# Interface mutations in a minibinder against a CHAP domain-containing protein

The starting design was an 80-residue minibinder that lay with its fourth strand paired to a strand of the target, a CHAP domain-containing protein from Bacteroidota. All structures and outcomes described here were computed from models of the interface, not measured.

Target sequence: MRTFKALGIILGIFIGENVSLHAQDTLPPLNRAVLQYVESVIGKKVDRGECWDLANQALTRINAKWDHQFKYGRLLNPQKDTIYPGDLIQFKDVLVETITRHDDGSVSISKETMGQHTAIVYRVNAPGDYQIAHQNTSFSGRTVGISRLVLKNIKKGKYWIYRPVTE

Starting binder sequence: MSDEKYYYHEIEGDKIYSAELDDHFVILVIPNPDNPDVTRISVSIMPKEKAEPYLKGGMTEEQKEEFKKELEEFFKDDEE

Predicted starting complex, target first:
């Protein structure tokens, strides 16, 4: 099953329907630029289709300062810092386990493994609950897809969250 | 050789193993081994009445052994 958005099903933005403040309106300027780039490439292959390529292109376009390896900017603490769309996450040896109970009485158990992987926060549903953009996954292949990450469902491994910066 | 309660088929390269085990129907999905950074493996457990879409394809003895091994590995750490 491929994760792509059909225009006839749902638009990610319902402008003009409610008076809610969009998270994009409160974003740091660099985060807004990263997010705009990510939105422009959803469903497309970025460079080789590797996770790092997406981060590299996003940060290069805004002339960000980073080590050009896996430290994408200023390190954040998700327990103390507000995480915004456009922040970047690096994973190392991570196992995510999600248990879903369906209305028909069935139960699904999903295990996602990430040896060395990079993603960009696309939406913040709640603290520690994100939609992330990435590529090179078993469910979206070599094109940029969106999936949900709940930090408390990480059972093993390490992650780091970075704020894009120019200094 | 065994009862015909084991099923196997593939969808877009993803391997789908399923079997009737006790009072339930169990489905294991192993993704196409295109060697991605993020690999999602899933197991679904459902009432037998919901199994009909998955009652297709035969499982070889080699696939049955693989299925058993993969299920054991999948649940190995969750039993802690």
């Amino acid at each position: 099953m491929r994760t792509f958005k059909a225009l006839g099903i749902i638009l990610g933005i319902f402008i003009g329907e409610n008076v809610s403040l969009h998270a994009q309106d409160t974003l740091p300027p660099l985060n807004r630029a990263v997010l705009q780039y990510v939105e422009s490439v959803i469903g497309k292959k970025v460079d080789r289709g590797e996770c790092w390529d997406l981060a590299n292109q996003a940060l290069t376009r805004i002339n960000a300062k980073w080590d050009h390896q896996f430290k994408y900017g200023r390190l954040l603490n998700p327990q103390k810092d507000t995480i915004y769309p456009g922040d970047l996450i690096q994973f190392k040896d991570v196992l995510v386990e999600t248990i879903t109970r369906h209305d028909d009485g069935s139960v699904s158990i999903s295990k996602e493994t990430m040896g060395q992987h990079t993603a960009i926060v696309y939406r913040v549903n709640a603290p520690g609950d994100y939609q992330i953009a990435h590529q090179n996954t078993s469910f979206s292949g070599r094109t940029v897809g969106i999936s949900r990450l709940v930090l408390k469902n990480i059972k093993k491994g390490k992650y780091w969250i970075y704020r894009p910066v120019t200094e | 050789m065994s009862d015909e309660k084991y099923y196997y088929h593939e969808i877009e390269g993803d391997k789908i193993y399923s079997a009737e085990l006790d009072d339930h129907f169990v489905i294991l999905v192993i993704p196409n081994p295109d060697n991605p950074d993020v690999t999602r493996i899933s197991v679904s457990i459902m009432p037998k009445e919901k199994a009909e879409p998955y009652l297709k394809g035969g499982m070889t003895e080699e696939q049955k052994e693989e299925f058993k091994k993969e299920l054991e590995e999948f649940f190995k750490d969750d039993e802690e």

Binder T39, I41, V43 and I45 formed a ladder of backbone hydrogen bonds with target T113, K111, I109 and V107, respectively. At one end, binder P36, D37, V38 and R40 met the target's N136–F139 loop. At the other, binder P47 and K50 rested against the target's D104–S106 turn. F74 and F75, on the binder's second helix, covered target I109.

## The paired strand and its surroundings

When I11E and T39I were put into the binder, predicted affinity rose. Loop position 11 had no stable target contact with either side chain, and position 39 kept its backbone bond to target T113. Farther along, binder S44 settled against target S108. Isoleucine suits a strand and may have steadied the pairing, but neither mutation was tested alone. Both were carried forward into the baseline, the best design so far.

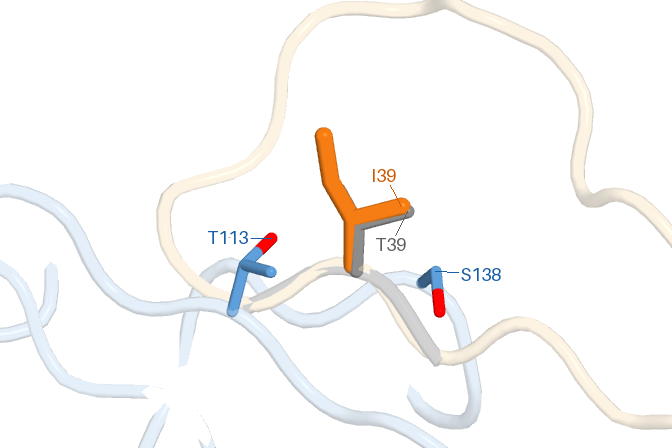
T39I near target T113 and S138, with the old side chain gray, the new one orange and target residues blue. These views use one predicted model apiece and draw its polar contacts as dashes; the text counts only contacts that most of the models share.

For E12W with I41H, the likely result was much worse binding. Loop position 12 stayed out of the interface, and H41 preserved the backbone bond to target K111. Binder S44 lost its packing against target S108, while binder P47 gained contact with target G105. These shifts hardly explained so large a drop, although a polar ring may have suited the strand less than isoleucine did.

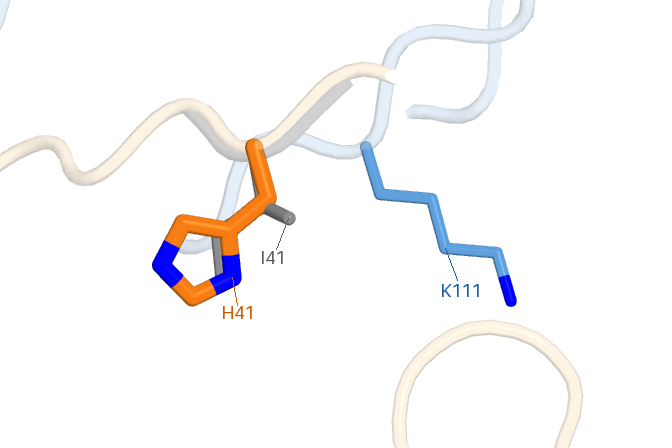
I41H beside target K111.

Against the target, the variant with E11D, D14S, I39V and F75L was predicted to perform worse than the baseline. Positions 11 and 14 made no lasting contact, and V39 still paired with target T113. The clearest loss was in the second helix, where leucine failed to keep the phenylalanine ring's contact with target I109. Reduced hydrophobic cover was a plausible contributor.

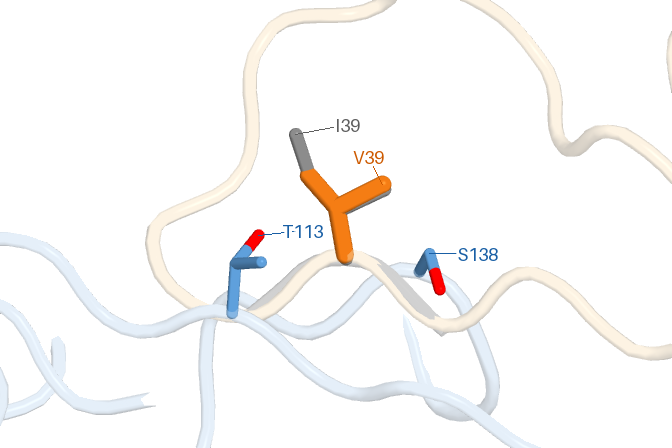
I39V with target T113 and S138.

With D14N and K68Y in the binder, predicted affinity held about level. Neither site, in the second strand and second helix respectively, engaged the target before or after. Binder P36 lost its contact with target N136 at no evident cost. The baseline was kept.

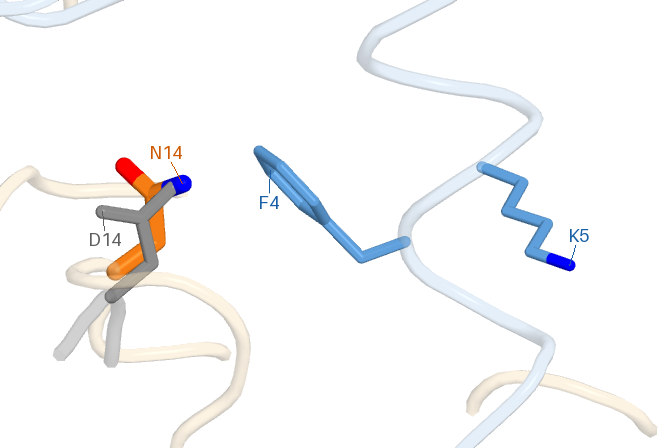
D14N shown with target F4 and K5.

The combination of V38I, S44R, I45L and D78E likely meant worse binding. I38 kept its backbone bonds but traded contact with target F139 for target E112. R44 gave up the serine's hydrogen bond to target S108 and reached target H102, S106 and D104, forming a salt bridge with the last. L45 still paired with target V107, whereas E78 lost the aspartate's salt bridge to target K111 and remained near the like-charged target E97. The new contacts apparently did not make up for those lost.

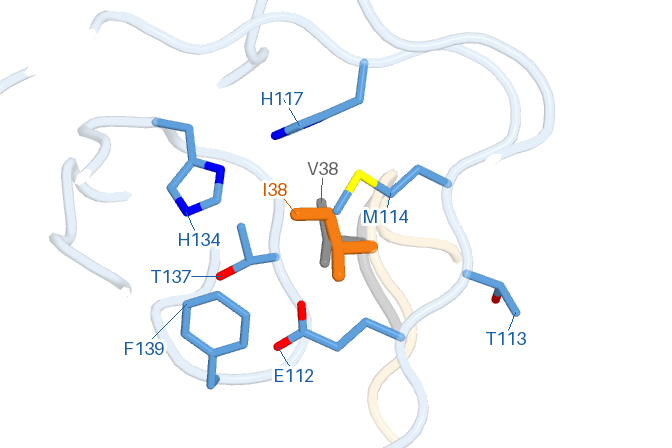
V38I among target E112, M114, H117, T137 and F139.

## The contacts flanking the strand

The variant carrying E12W, R40M, K50S and F75L performed far worse than the baseline in the models. R40 had formed a salt bridge with target E112, lain against target F139 and hydrogen-bonded to target S138; uncharged methionine met only target S110. In the baseline, K50 made a salt bridge to target D104 and a hydrogen bond to target S106, while serine offered just a hydrogen bond to that aspartate. L75 again lost target I109, and W12 made no stable contact. The missing charge pairs probably mattered, though their share could not be separated.

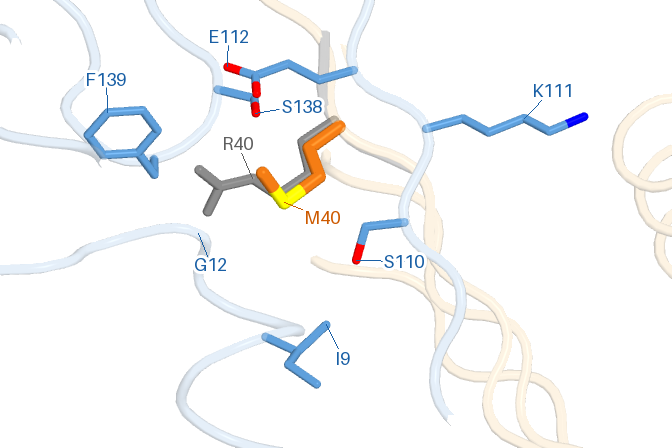
R40M with target S110, E112, S138 and F139.

When D37Q, R40S, M46N and K50Y were introduced, predicted affinity fell sharply. The binder could not be placed reliably on the target, so its new contacts were unknown. M46 had only grazed target S106, but D37 had hydrogen-bonded to target H117 and N136, and R40 and K50 had paired with target E112 and D104. Disturbing polar anchors at both ends of the strand may have undone the docking.

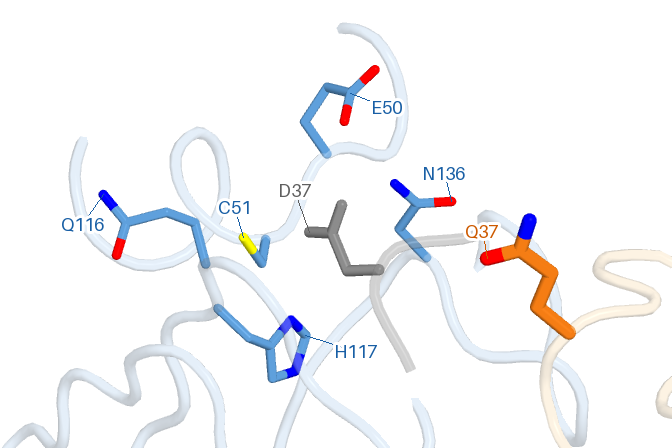
D37Q, with the variant laid onto the earlier design's pose, near target E50, H117 and N136.

For R40M, I41L, F74D and D77E together, the expectation was much worse binding. Again no dependable bound arrangement emerged. The mutations removed the charge that paired with target E112 and put a carboxylate in place of the F74 ring, which had lain against target I109 and K111. Either change could have been costly. I41 had bonded to the target through its backbone, and D77 had only brushed target L95 and K156.

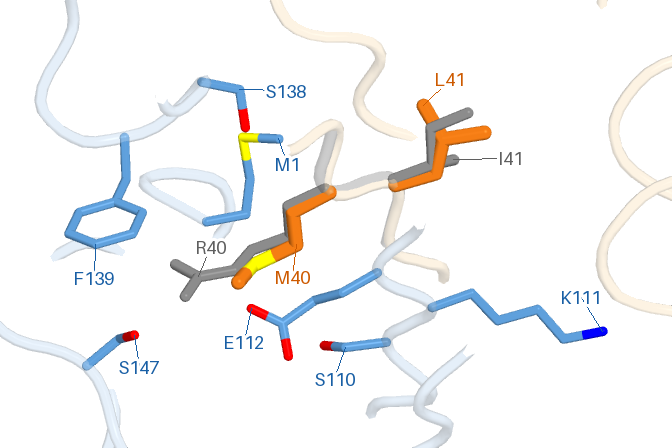
R40M and I41L with target S110, K111, E112, S138 and F139.

Against the target, the E11V, D14W, D37S and Y54N variant was computed to do worse than the baseline. S37 kept hydrogen bonds to target H117 and the backbone of target N136, and removed a negative charge near target E50. However, it lost the aspartate's packing and side-chain bond with target N136. W14 gained contact with target F139, while positions 11 and 54 remained unengaged. The aspartate's fit may have been worth more than relief from repulsion, but that was not tested in isolation.

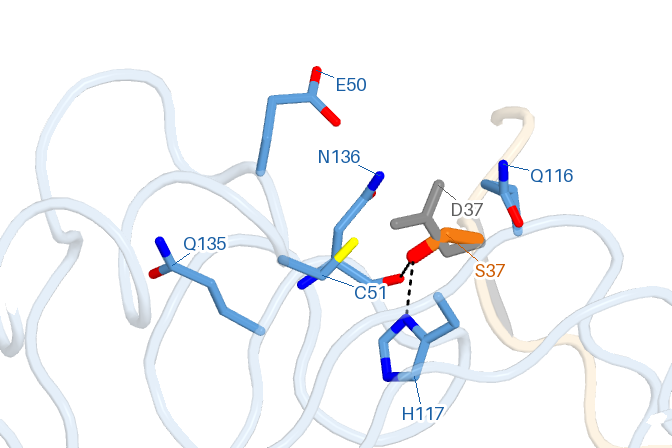
D37S near target E50, H117 and N136.

## The strand and the binder's helices

With I41V and D77S in place, modelled affinity was essentially unchanged. Valine, which like isoleucine branches at the β-carbon and favors strands, maintained the backbone bond to target K111. Serine gave up only the marginal contacts of D77 with target L95 and K156. Neither mutation was carried forward.

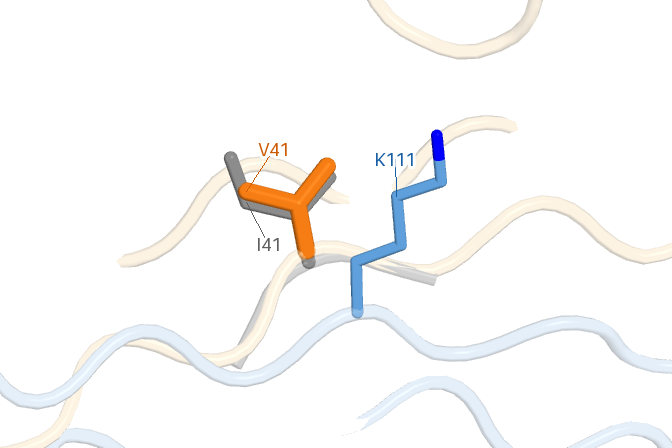
I41V beside target K111.

For Y54M with D77K, the likely outcome was worse binding. Position 54, in the first helix, had no stable target contact in either form, and K77 lost the faint contacts with target L95 and K156. Serine had lost those too without evident harm, so repulsion from target K156 or an internal effect of Y54M seemed more plausible. Binder S44 also lost its hydrogen bond and packing with target S108.

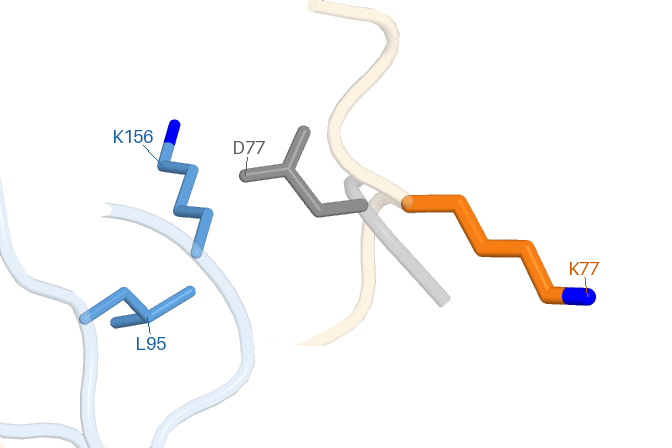
D77K with target L95 and K156.

The variant combining E11I, K50N, P53N and F75Y was predicted to fall short of the baseline. Neutral N50 hydrogen-bonded to target D104 but lost the salt bridge and the bond to target S106. Y75 only skimmed target I109 and K111, suggesting that its added hydroxyl fitted poorly where phenylalanine had sat. Positions 11 and 53 stayed outside the interface.

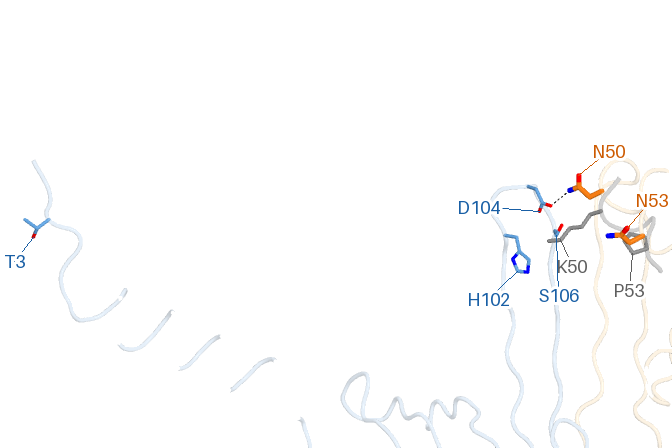
K50N and P53N with target H102, D104 and S106.

## The target's N136–F139 loop and the adjoining strand

When G13R, D14N, P36S and S42I were put into the binder, predicted affinity rose. R13 reached target F139 from a loop where glycine had made no contact. S36 stayed against target T137 and S138 and added a hydrogen bond to the former's backbone, which proline could not donate. I42 rested on target S110, which serine had scarcely reached, and binder V38 gained a hydrogen bond to target S138. N14 remained unengaged. The added contacts may have acted together, and all four mutations entered the new baseline.

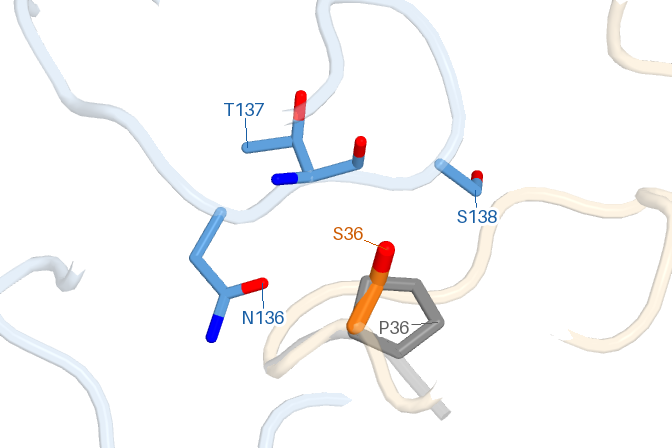
P36S beside target N136, T137 and S138.

For H9Y with I41T, the prediction was little or no change. Position 9, in the first strand, made no stable contact, and T41 kept the backbone bond to target K111. Threonine is polar but β-branched, so shape appeared to matter more here than hydrophobicity. The baseline was retained.

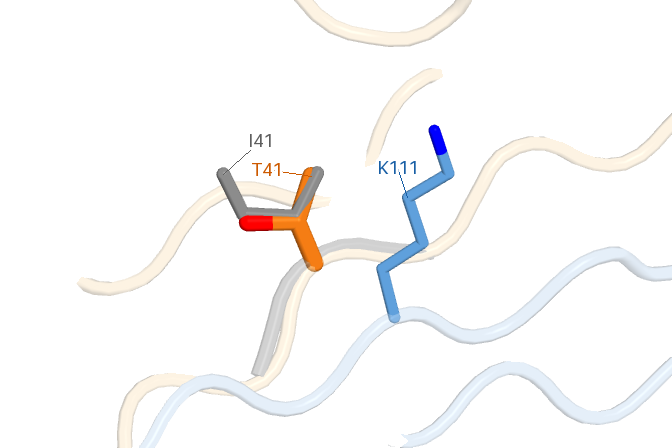
I41T beside target K111.

Against the target, the P31T, V38K, S44L and F75I variant performed far worse than the baseline in the models. V38 had nestled among target M114, H117, T137 and F139. Lysine kept only the histidine from that group and, despite hydrogen bonds to it and to the backbone of target N136, lost the backbone pairing with target N136 and S138. Nearby, binder S36 let go of target T137, and binder D37 gained bonds to target G115. A long, charged side chain probably fitted this compact site poorly. Other losses may have contributed: L44 touched target S108 without hydrogen-bonding, and I75 lost target I109. T31 preserved the contact with target S138.

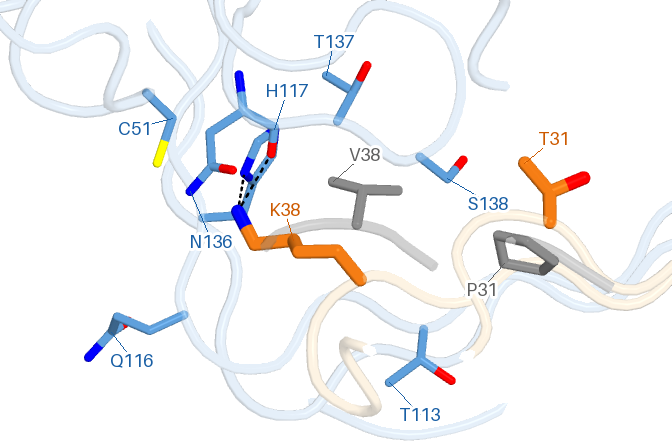
V38K and P31T with target H117, N136, T137 and S138.

## The interface as a whole

The best design carried I11E, G13R, D14N, P36S, T39I and S42I. It was predicted to bind better than the starting design, and its interface was modelled with confidence.

Final binder sequence: MSDEKYYYHEEERNKIYSAELDDHFVILVIPNPDNSDVIRIIVSIMPKEKAEPYLKGGMTEEQKEEFKKELEEFFKDDEE

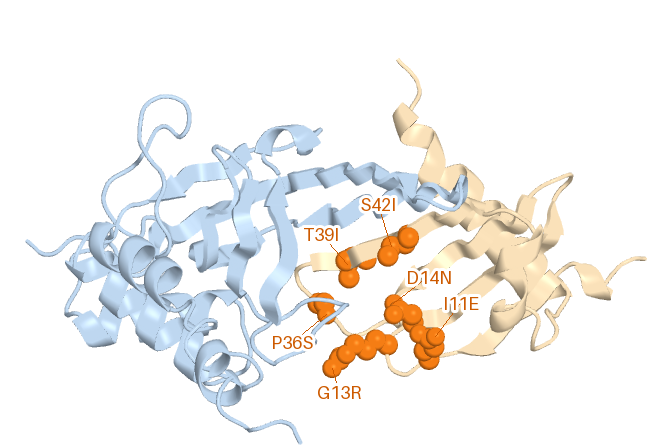
The final complex, with the target pale blue, the binder pale orange and side chains that differ from the start as orange spheres.

The predictions favored a binder strand paired along target V107–T113, with a β-branched residue at binder position 41, where isoleucine, valine and threonine all served. Around that strand, they favored a compact hydrophobic valine at 38, aspartate at 37 for target H117 and N136, and serine at 44 for target S108. Positive side chains at binder 40 and 50 complemented target E112 and D104, and phenylalanines at binder 74 and 75 covered target I109. Gains came with isoleucine at binder 39 alongside glutamate at 11, and with the set that included arginine at 13, a small hydrogen-bond donor at 36 and isoleucine at 42.

The models disfavored variants that lengthened or charged binder position 38, neutralized 40 or 50, replaced either helix phenylalanine, or placed tryptophan at 12 or lysine at 77. Because every variant combined mutations, these preferences for individual positions remained inferences.